# A nanobody against a Novosphingobium toxin: a case study in substitutions

The target is a toxin from Novosphingobium.

Target sequence: MLPAAMRLEQSRLAKADLESIFEYGLLHFGIDRVLAYLDHIEGRFQQLLTYPRSGRIEQDLSGTLYSTSCEAHRIYYELTDNTVVIVRVLHKSMDASRWIG

Starting nanobody, numbered sequentially along the chain: QVQLVESGGGLVQAGGSLRLSCAASGYTLSDYNVGWFRQAPGKEREGVAAMVRIVNRTLYADSVKGRFTISRDKGKNTVYLQMDSLKPEDTATYYCAAWPFIPSGDRVDQWGQGTQVTVSS

Predicted starting complex, target first:
């Protein structure tokens, strides 16, 4: 509410996923295209801070895992009381059950 | 109120060096993605170098790799572009930009006024 204190954190694996997106994009599309792509992902992260429960609920015993799409990727995240934790950022062609433990 | 102030442009001979500076006021620059862009007459504005927070990496256009270096000084809230081995093709107006990765409802894109770099042969 007033705190608008939802914070964003990235897991180690999510950081690696973003690094891979960056490296692939820079190699194949150049700086302008990869900047635009990462900007869309950052914008989606911003939307999650405002509307944290807007994502699709993934099957989980606790019901804490959510996902939302952005471009060619799907962002998987968990919620705590005041934090959106980005767990993975996987290409939509990847089998999420195989890559999320 | 956010402002970006650029400096360091000028006329230089091919093979020379220049260092551009972009000082920010009204916000903490480390909370933003920052970058340098350039536009030559008759061409579209293109990215030159950037520091993007979500990947903690620097990006460079292929045309400037190995010659240009982006860096920042958190203590002075300033971002730099060191330009070495300058070529006539680098002649352009250079712009500093900052854009969001901020928890707010609005996206904020800030540009400097531009500084002219002219590289003579």
């Amino acid at each position: 509410m007033l705190p608008a204190a939802m914070r964003l954190e990235q897991s180690r694996l999510a950081k690696a996923d973003l690094e891979s997106i960056f490296e692939y994009g820079l190699l194949h599309f150049g700086i302008d295209r990869v900047l635009a792509y990462l900007d869309h992902i950052e914008g989606r992260f911003q939307q999650l801070l405002t509307y944290p429960r807007s994502g699709r609920i993934e099957q989980d015993l606790s019901g804490t895992l959510y996902s939302t799409s952005c471009e060619a990727h799907r962002i998987y995240y968990e919620l705590t009381d005041n934090t959106v934790v980005i767990v993975r950022v996987l290409h939509k062609s990847m089998d999420a059950s195989r890559w999320i433990g | 109120q956010v402002q970006l102030v650029e400096s360091g442009g000028g006329l230089v001979q091919a093979g020379g060096s220049l260092r551009l500076s972009c000082a920010a006021s009204g916000y903490t620059l480390s909370d933003y993605n920052v970058g340098w862009f350039r536009q030559a007459p008759g061409k579209e504005r293109e990215g030159v170098a950037a520091m993007v927070r979500i990947v903690n990496r620097t990006l460079y256009a292929d045309s400037v790799k190995g010659r240009f270096t982006i860096s920042r000084d958190k203590g002075k809230n300033t971002v730099y572009l060191q330009m070495d081995s300058l070529k006539p093709e680098d002649t352009a107006t250079y712009y500093c930009a900052a854009w969001p990765f901020i928890p707010s409802g609005d996206r904020v894109d800030q540009w400097g006024q531009g500084t002219q770099v002219t590289v003579s042969s």

Every structure and every change in binding described here was computed; none was measured.

1. The first variant carries I102T, in CDR3 of the starting design. It is predicted to bind about as well as its parent, so the starting design remains the best so far. I102 has no steady contact with the target, and T102 only grazes the target's G43. Elsewhere, the binder's I54 loses its packing on the target's L18. Exchanging a greasy side chain for a small polar one probably matters little where neither is much engaged.

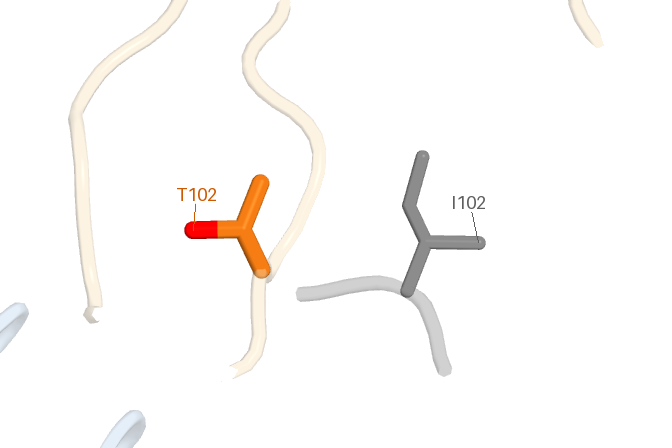
I102T, with the old side chain in gray and the new one in orange; target residues are blue in these views, but none lies close enough to be drawn here. These views use one predicted model apiece and draw its polar contacts as dashes; the text counts only contacts that most of the models share.

2. V55I + I102T + D106E joins a CDR2 substitution to two in CDR3. This variant is predicted to bind far better, and all three substitutions are carried forward. V55 packs on the target's L18 and L38; I55 packs on F22 and L38. T102 lightly touches Q46, while residue 106 has no steady contact before or after. F101 also gains packing on D39, and the backbone of P103 gains a hydrogen bond to T50. The larger aliphatic side chain at 55 may suit this greasy surface, but the three changes came together and their shares cannot be separated.

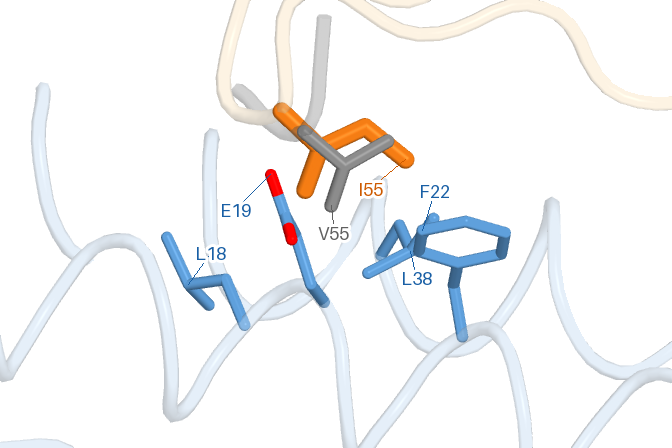
V55I beside the target's L18, E19, F22 and L38.

3. R53S changes a CDR2 residue of the best design so far. The variant comes out far behind in the prediction and is not kept. R53 forms a salt bridge with the target's E42, whereas S53 has no steady contact. R57, unchanged, also loses its packing on F22. The likeliest reason is charge: serine is neutral and cannot replace arginine's attraction to an acidic residue.

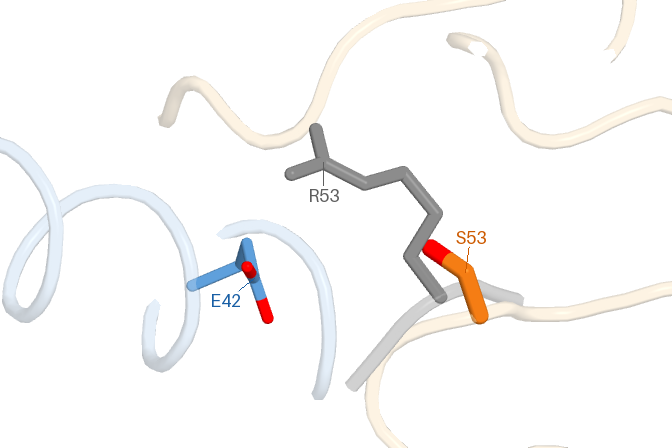
R53S beside the target's E42.

4. D31T + N56D + T102P touches CDR1, CDR2 and CDR3 at once. It is predicted to bind far worse, so the best design so far stands. Residue 31 has no steady contact in either version. D56 gains a salt bridge with the target's K15, and P102 lightly touches Q46 and L49. Against this, R53 loses its salt bridge with E42, and I54 exchanges its packing on I41 and E42 for packing on L18. The new charge pair evidently does not offset the rest, though which substitution does the damage is unresolved.

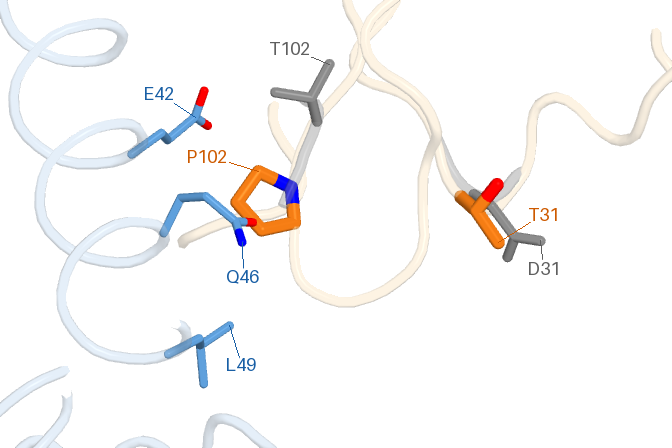
T102P and D31T beside the target's E42, Q46 and L49, with the old binder laid onto the new pose.

5. I54T + R57L + W99F alters two CDR2 residues and one in CDR3. The prediction puts this variant far behind, and it is set aside. In the best design so far, I54 packs on the target's L38, I41, E42 and F45, and its backbone hydrogen-bonds to Q10. R57 forms salt bridges with E19 and E23 and packs on F22; W99 hydrogen-bonds to D39. The variant has no reliably modelled placement, so its new contacts cannot be read. All three substitutions alter side chains that were engaged, and the loss cannot be assigned to one.

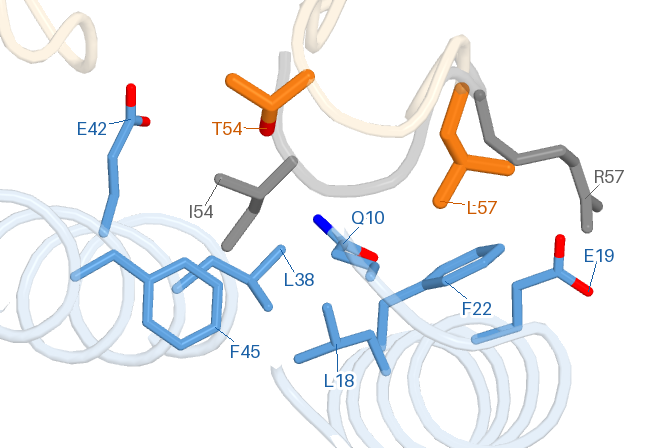
I54T and R57L beside the target's Q10, L18, E19, F22, L38, E42 and F45, with the variant laid onto the earlier design's pose.

6. R57D + P100V + F101Y combines a CDR2 charge reversal with two CDR3 substitutions. It is predicted to bind better and becomes the best design so far. D57 keeps the packing on the target's F22 but gives up the salt bridges with E19 and E23. V100 makes a slight contact with E42. Y101 retains the packing of F101 on D39, E42, G43 and Q46 and adds a hydrogen bond to D39. The contacts do not show which change brings the gain, and losing two salt bridges would not by itself suggest one.

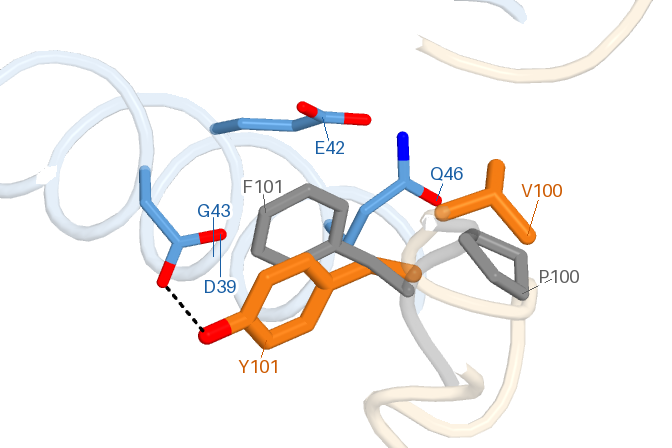
F101Y and P100V beside the target's D39, E42, G43 and Q46.

7. N33Y replaces a CDR1 residue. On its own, this substitution is predicted to make binding far worse, and N33 is retained. N33 hydrogen-bonds to the target's E42; with Y33 the model settles on no dependable arrangement. Tyrosine is also polar, so its much greater bulk is the more plausible problem.

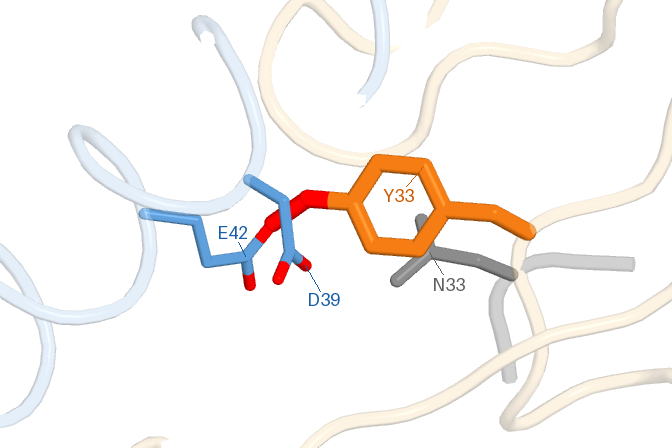
N33Y beside the target's D39 and E42.

8. P103Q falls in CDR3. The variant comes out level with the best design so far in the prediction and is not carried forward. The backbone of residue 103 hydrogen-bonds to the target's T50 in both versions, and Q103 adds packing on L49. The shared backbone contact, which does not depend on the side chain, may explain why the exchange is tolerated.

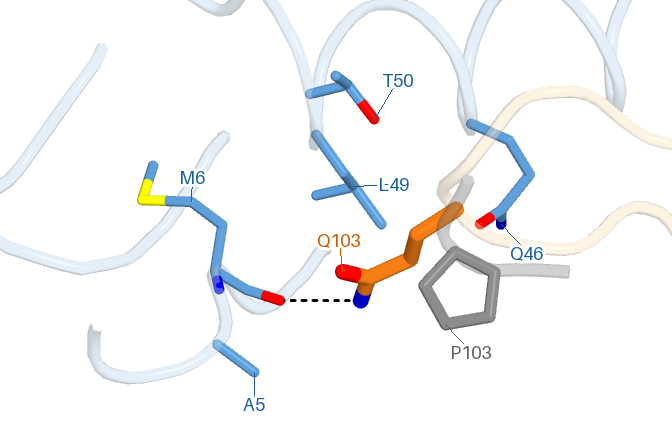
P103Q beside the target's A5, M6, Q46, L49 and T50.

9. I54L + W99I + S104Q changes one CDR2 residue and two in CDR3. It is predicted to bind far worse, leaving the best design so far unchanged. I54 packs on the target's L38, I41 and E42 and hydrogen-bonds to Q10 through its backbone; W99 lightly touches L35 and D39, and S104 brushes T50. No trustworthy pose emerges for the variant. Leucine is as greasy as isoleucine, so hydrophobicity alone does not account for the result, and the three effects remain entangled.

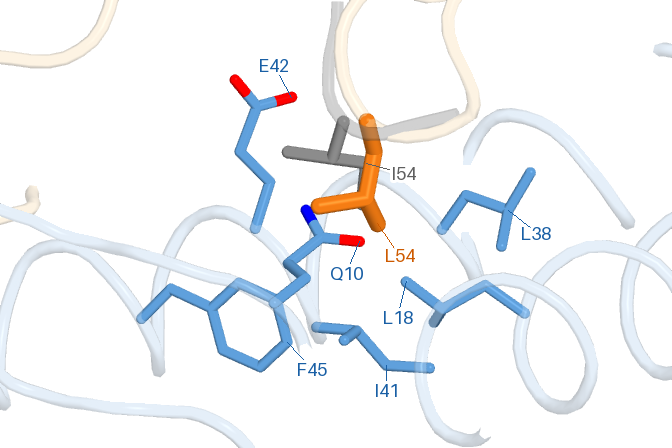
I54L beside the target's Q10, L18, L38, I41, E42 and F45.

10. L59Y + T102E + P103E places an aromatic residue in CDR2 and two acids in CDR3. The variant falls far behind in the prediction and is dropped. L59 packs on the target's F22, I31 and L35, T102 lightly touches Q46, and the backbone of P103 hydrogen-bonds to T50. The variant's own contacts are too uncertain to interpret. Added negative charge near an acidic target surface could be unfavorable, but so could the change at 59.

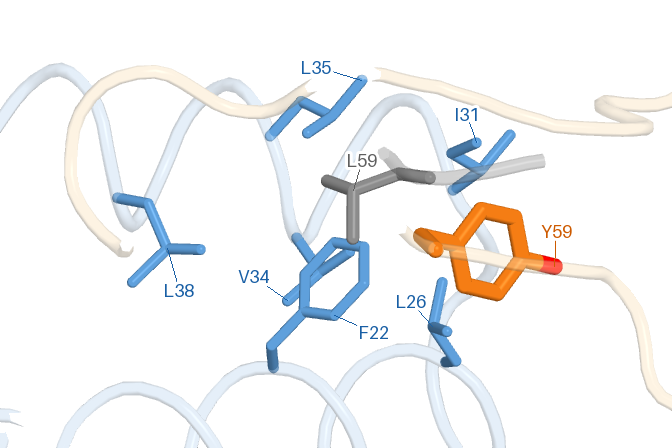
L59Y beside the target's F22, L26, I31, V34, L35 and L38.

11. I54K changes the CDR2 residue alone. It is predicted to bind far worse, and I54 stays. The isoleucine packs on the target's L38, I41 and E42, with a backbone hydrogen bond to Q10; K54 has no confidently modelled position. Although E42 is acidic, a charged lysine is probably a poor replacement for a greasy side chain beside L38 and I41.

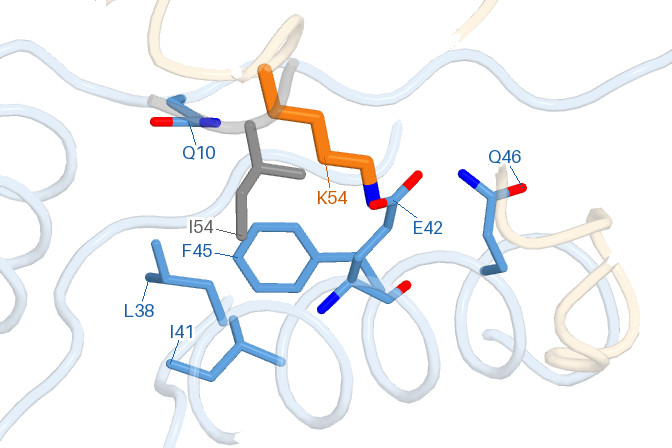
I54K beside the target's Q10, L38, I41, E42, F45 and Q46, with the variant laid onto the earlier design's pose.

12. I54M + I55L + R107G alters two neighboring CDR2 residues and one in CDR3. This variant, too, is predicted to bind far worse and is not kept. M54 packs on the target's L18, L38, I41, E42 and F45 but lacks the backbone hydrogen bond to Q10. L55 packs on L18, F22 and L38. G107 has no steady contact, whereas R107 forms a salt bridge with D39; F37 also loses its packing on L35. Since the greasy contacts are broadly kept, the lost polar ones may weigh more, but the combination leaves this open.

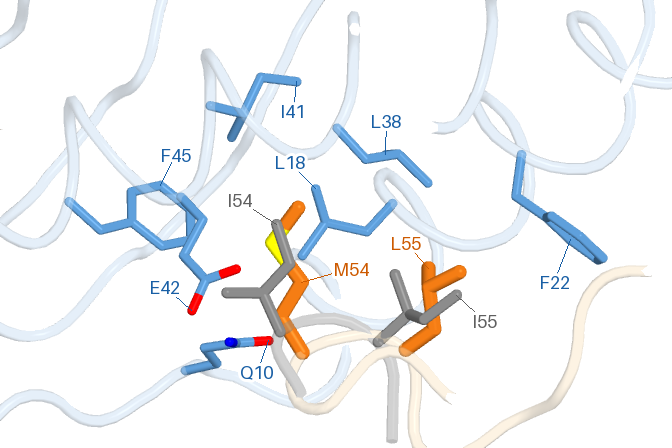
I54M and I55L beside the target's Q10, L18, F22, L38, I41, E42 and F45.

13. Y101F acts on CDR3 alone, restoring the residue found in the starting design. It comes out ahead in the prediction and is carried forward in a new best design so far. F101 keeps the packing on the target's D39, E42, G43 and Q46 but loses tyrosine's hydrogen bond to D39. The aromatic ring appears to matter more here than the hydroxyl, although the contacts do not explain why removing the hydroxyl helps.

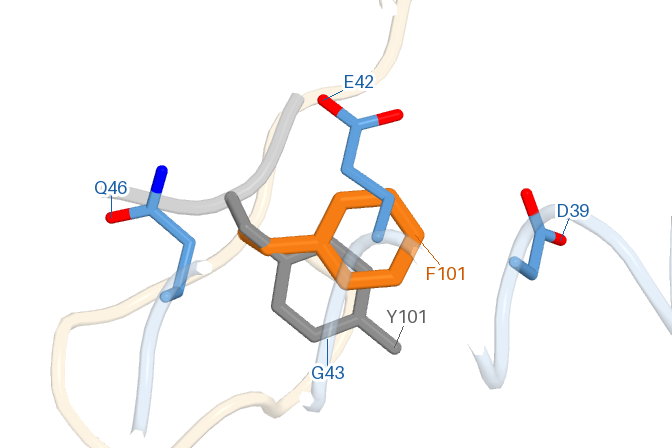
Y101F beside the target's D39, E42, G43 and Q46.

14. N33R + F101N + G105T spans CDR1 and CDR3. The prediction has it binding far worse, and none of the three is retained. N33 hydrogen-bonds to the target's E42, F101 packs on D39, E42, G43 and Q46, and G105 lightly touches G43, Q46 and Q47. The variant yields no reliable pose. Asparagine lacks the aromatic ring of F101, a plausible cost, but the other two changes may contribute.

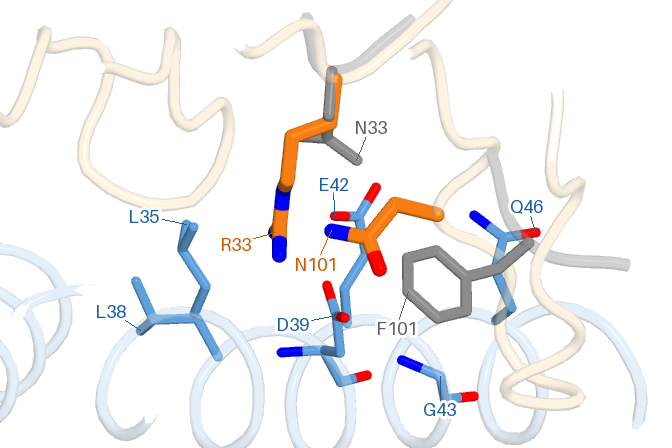
F101N and N33R beside the target's L35, L38, D39, E42, G43 and Q46, with the variant laid onto the earlier design's pose.

15. I54V trims the CDR2 side chain slightly. Predicted binding is about the same, and the best design so far keeps I54. V54 holds the packing on the target's L38, E42 and F45 and the backbone hydrogen bond to Q10, losing only I41; V52 gains packing on L38. Valine is also greasy and only a little smaller, which probably explains the tolerance.

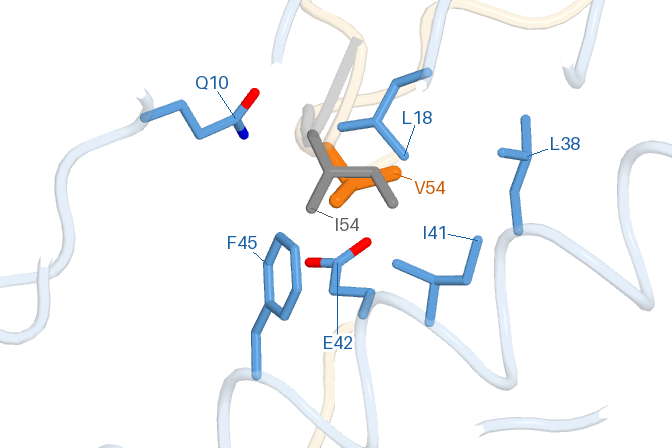
I54V beside the target's Q10, L18, L38, I41, E42 and F45.

16. L59Y is now made without other changes. It is predicted to bind far worse, so this substitution alone is enough for a large loss. L59 packs on the target's F22, L26, I31 and L35, while Y59 has no dependable modelled placement. The bulkier, more polar tyrosine probably fits poorly among these greasy residues.

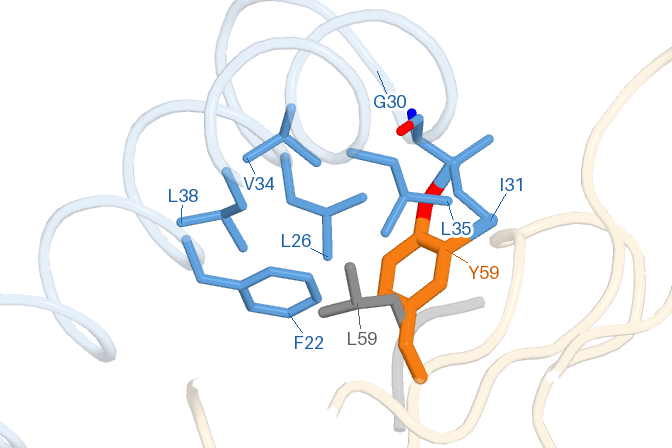
L59Y beside the target's F22, L26, G30, I31, V34, L35 and L38.

17. L59N + W99N + F101N puts asparagine at one CDR2 and two CDR3 positions. The variant comes out far behind in the prediction and is discarded. It replaces L59, which packs on the target's F22, L26, I31 and L35; W99, which hydrogen-bonds to D39; and F101, which packs on D39, E42, G43 and Q46. No new contact can be read with confidence. Exchanging three large, mostly greasy side chains for small polar ones is a likely cause, without singling out any position.

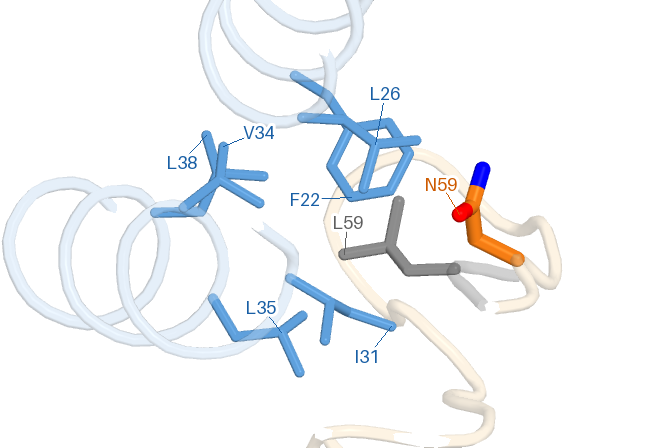
L59N beside the target's F22, L26, I31, V34, L35 and L38.

18. L59V + T102Y + S104T makes one substitution in CDR2 and two in CDR3. It is predicted to bind worse, though not drastically so, and is not kept. V59 packs on the target's F22, I31 and L35 but no longer on L26. Y102 still only touches Q46, and the backbone of residue 104 hydrogen-bonds to Q47 before and after. I55 gains L18 while D57 loses F22. Valine's smaller size may cost some packing, but the joint change prevents a firm assignment.

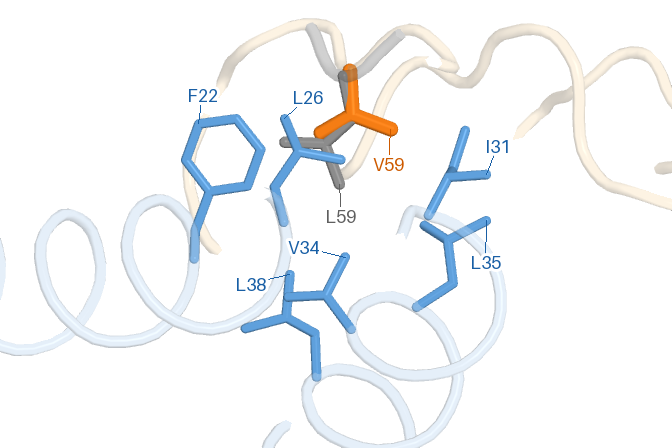
L59V beside the target's F22, L26, I31, V34, L35 and L38.

19. R53K + I55K + R107L alters two CDR2 residues and one in CDR3. It is predicted to bind far worse, and the best design so far is unchanged. R53 lightly touches the target's E42, I55 packs on F22 and L38, and R107 forms a salt bridge with D39. The variant's pose is not reliable enough to show what replaces them. A charge at 55 and the loss of one at 107 are both plausible faults.

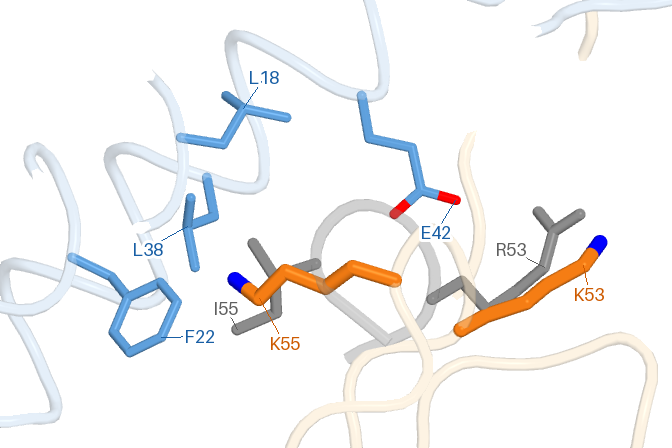
I55K and R53K beside the target's L18, F22, L38 and E42, with the variant laid onto the earlier design's pose.

The overall best is the design reached with Y101F. It differs from the start by V55I + R57D + P100V + I102T + D106E, and is predicted to bind far better. Whether it binds in reality is unknown.

Final sequence: QVQLVESGGGLVQAGGSLRLSCAASGYTLSDYNVGWFRQAPGKEREGVAAMVRIINDTLYADSVKGRFTISRDKGKNTVYLQMDSLKPEDTATYYCAAWVFTPSGERVDQWGQGTQVTVSS

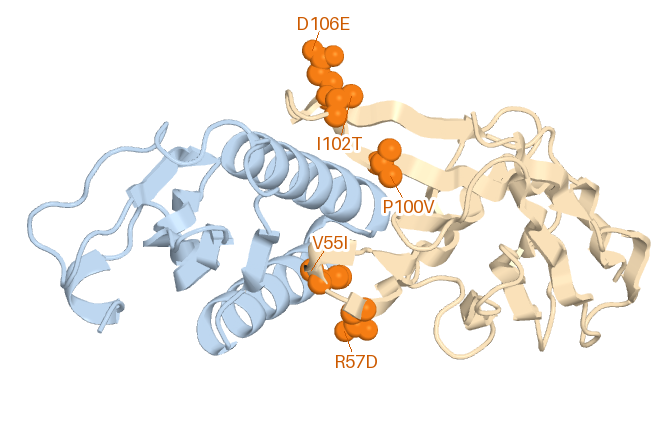
The whole final complex, with the target in pale blue, the binder in pale orange, and the side chains that differ from the start as orange spheres.

**What this target wants from a binder**

The predictions favor a greasy CDR2 set against the target's F22, L26, I31, L35 and L38. Position 59 wants leucine: tyrosine alone is strongly disfavored, and valine and asparagine appear only in losing combinations. Position 54 wants isoleucine or valine; lysine alone fails, while threonine, leucine and methionine fare badly in company with other changes. Isoleucine at 55 belongs to a much improved combination, but its own share is untested.

Around this patch, polar and charged partners face the acidic residues D39 and E42. N33 is best left alone, since tyrosine there is costly. R53 is worth keeping, as serine alone is costly, even though its contact with E42 varies between models. R107 pairs with D39, and W99 hydrogen-bonds to it; both were replaced only within losing combinations, so their importance is likely rather than shown.

At 101 the predictions favor phenylalanine over tyrosine, and both variants with asparagine there do poorly. Position 103 tolerates proline or glutamine, consistent with a contact made through the backbone. Aspartate at 57 is compatible with the best design, so salt bridges with E19 and E23 seem dispensable.

What to avoid, then, is charge or bulky polarity in the greasy CDR2 patch, and the loss of well-placed polar partners near D39 and E42. A new contact is no guarantee of a gain: the salt bridge to K15 arrived in a variant predicted to bind far worse.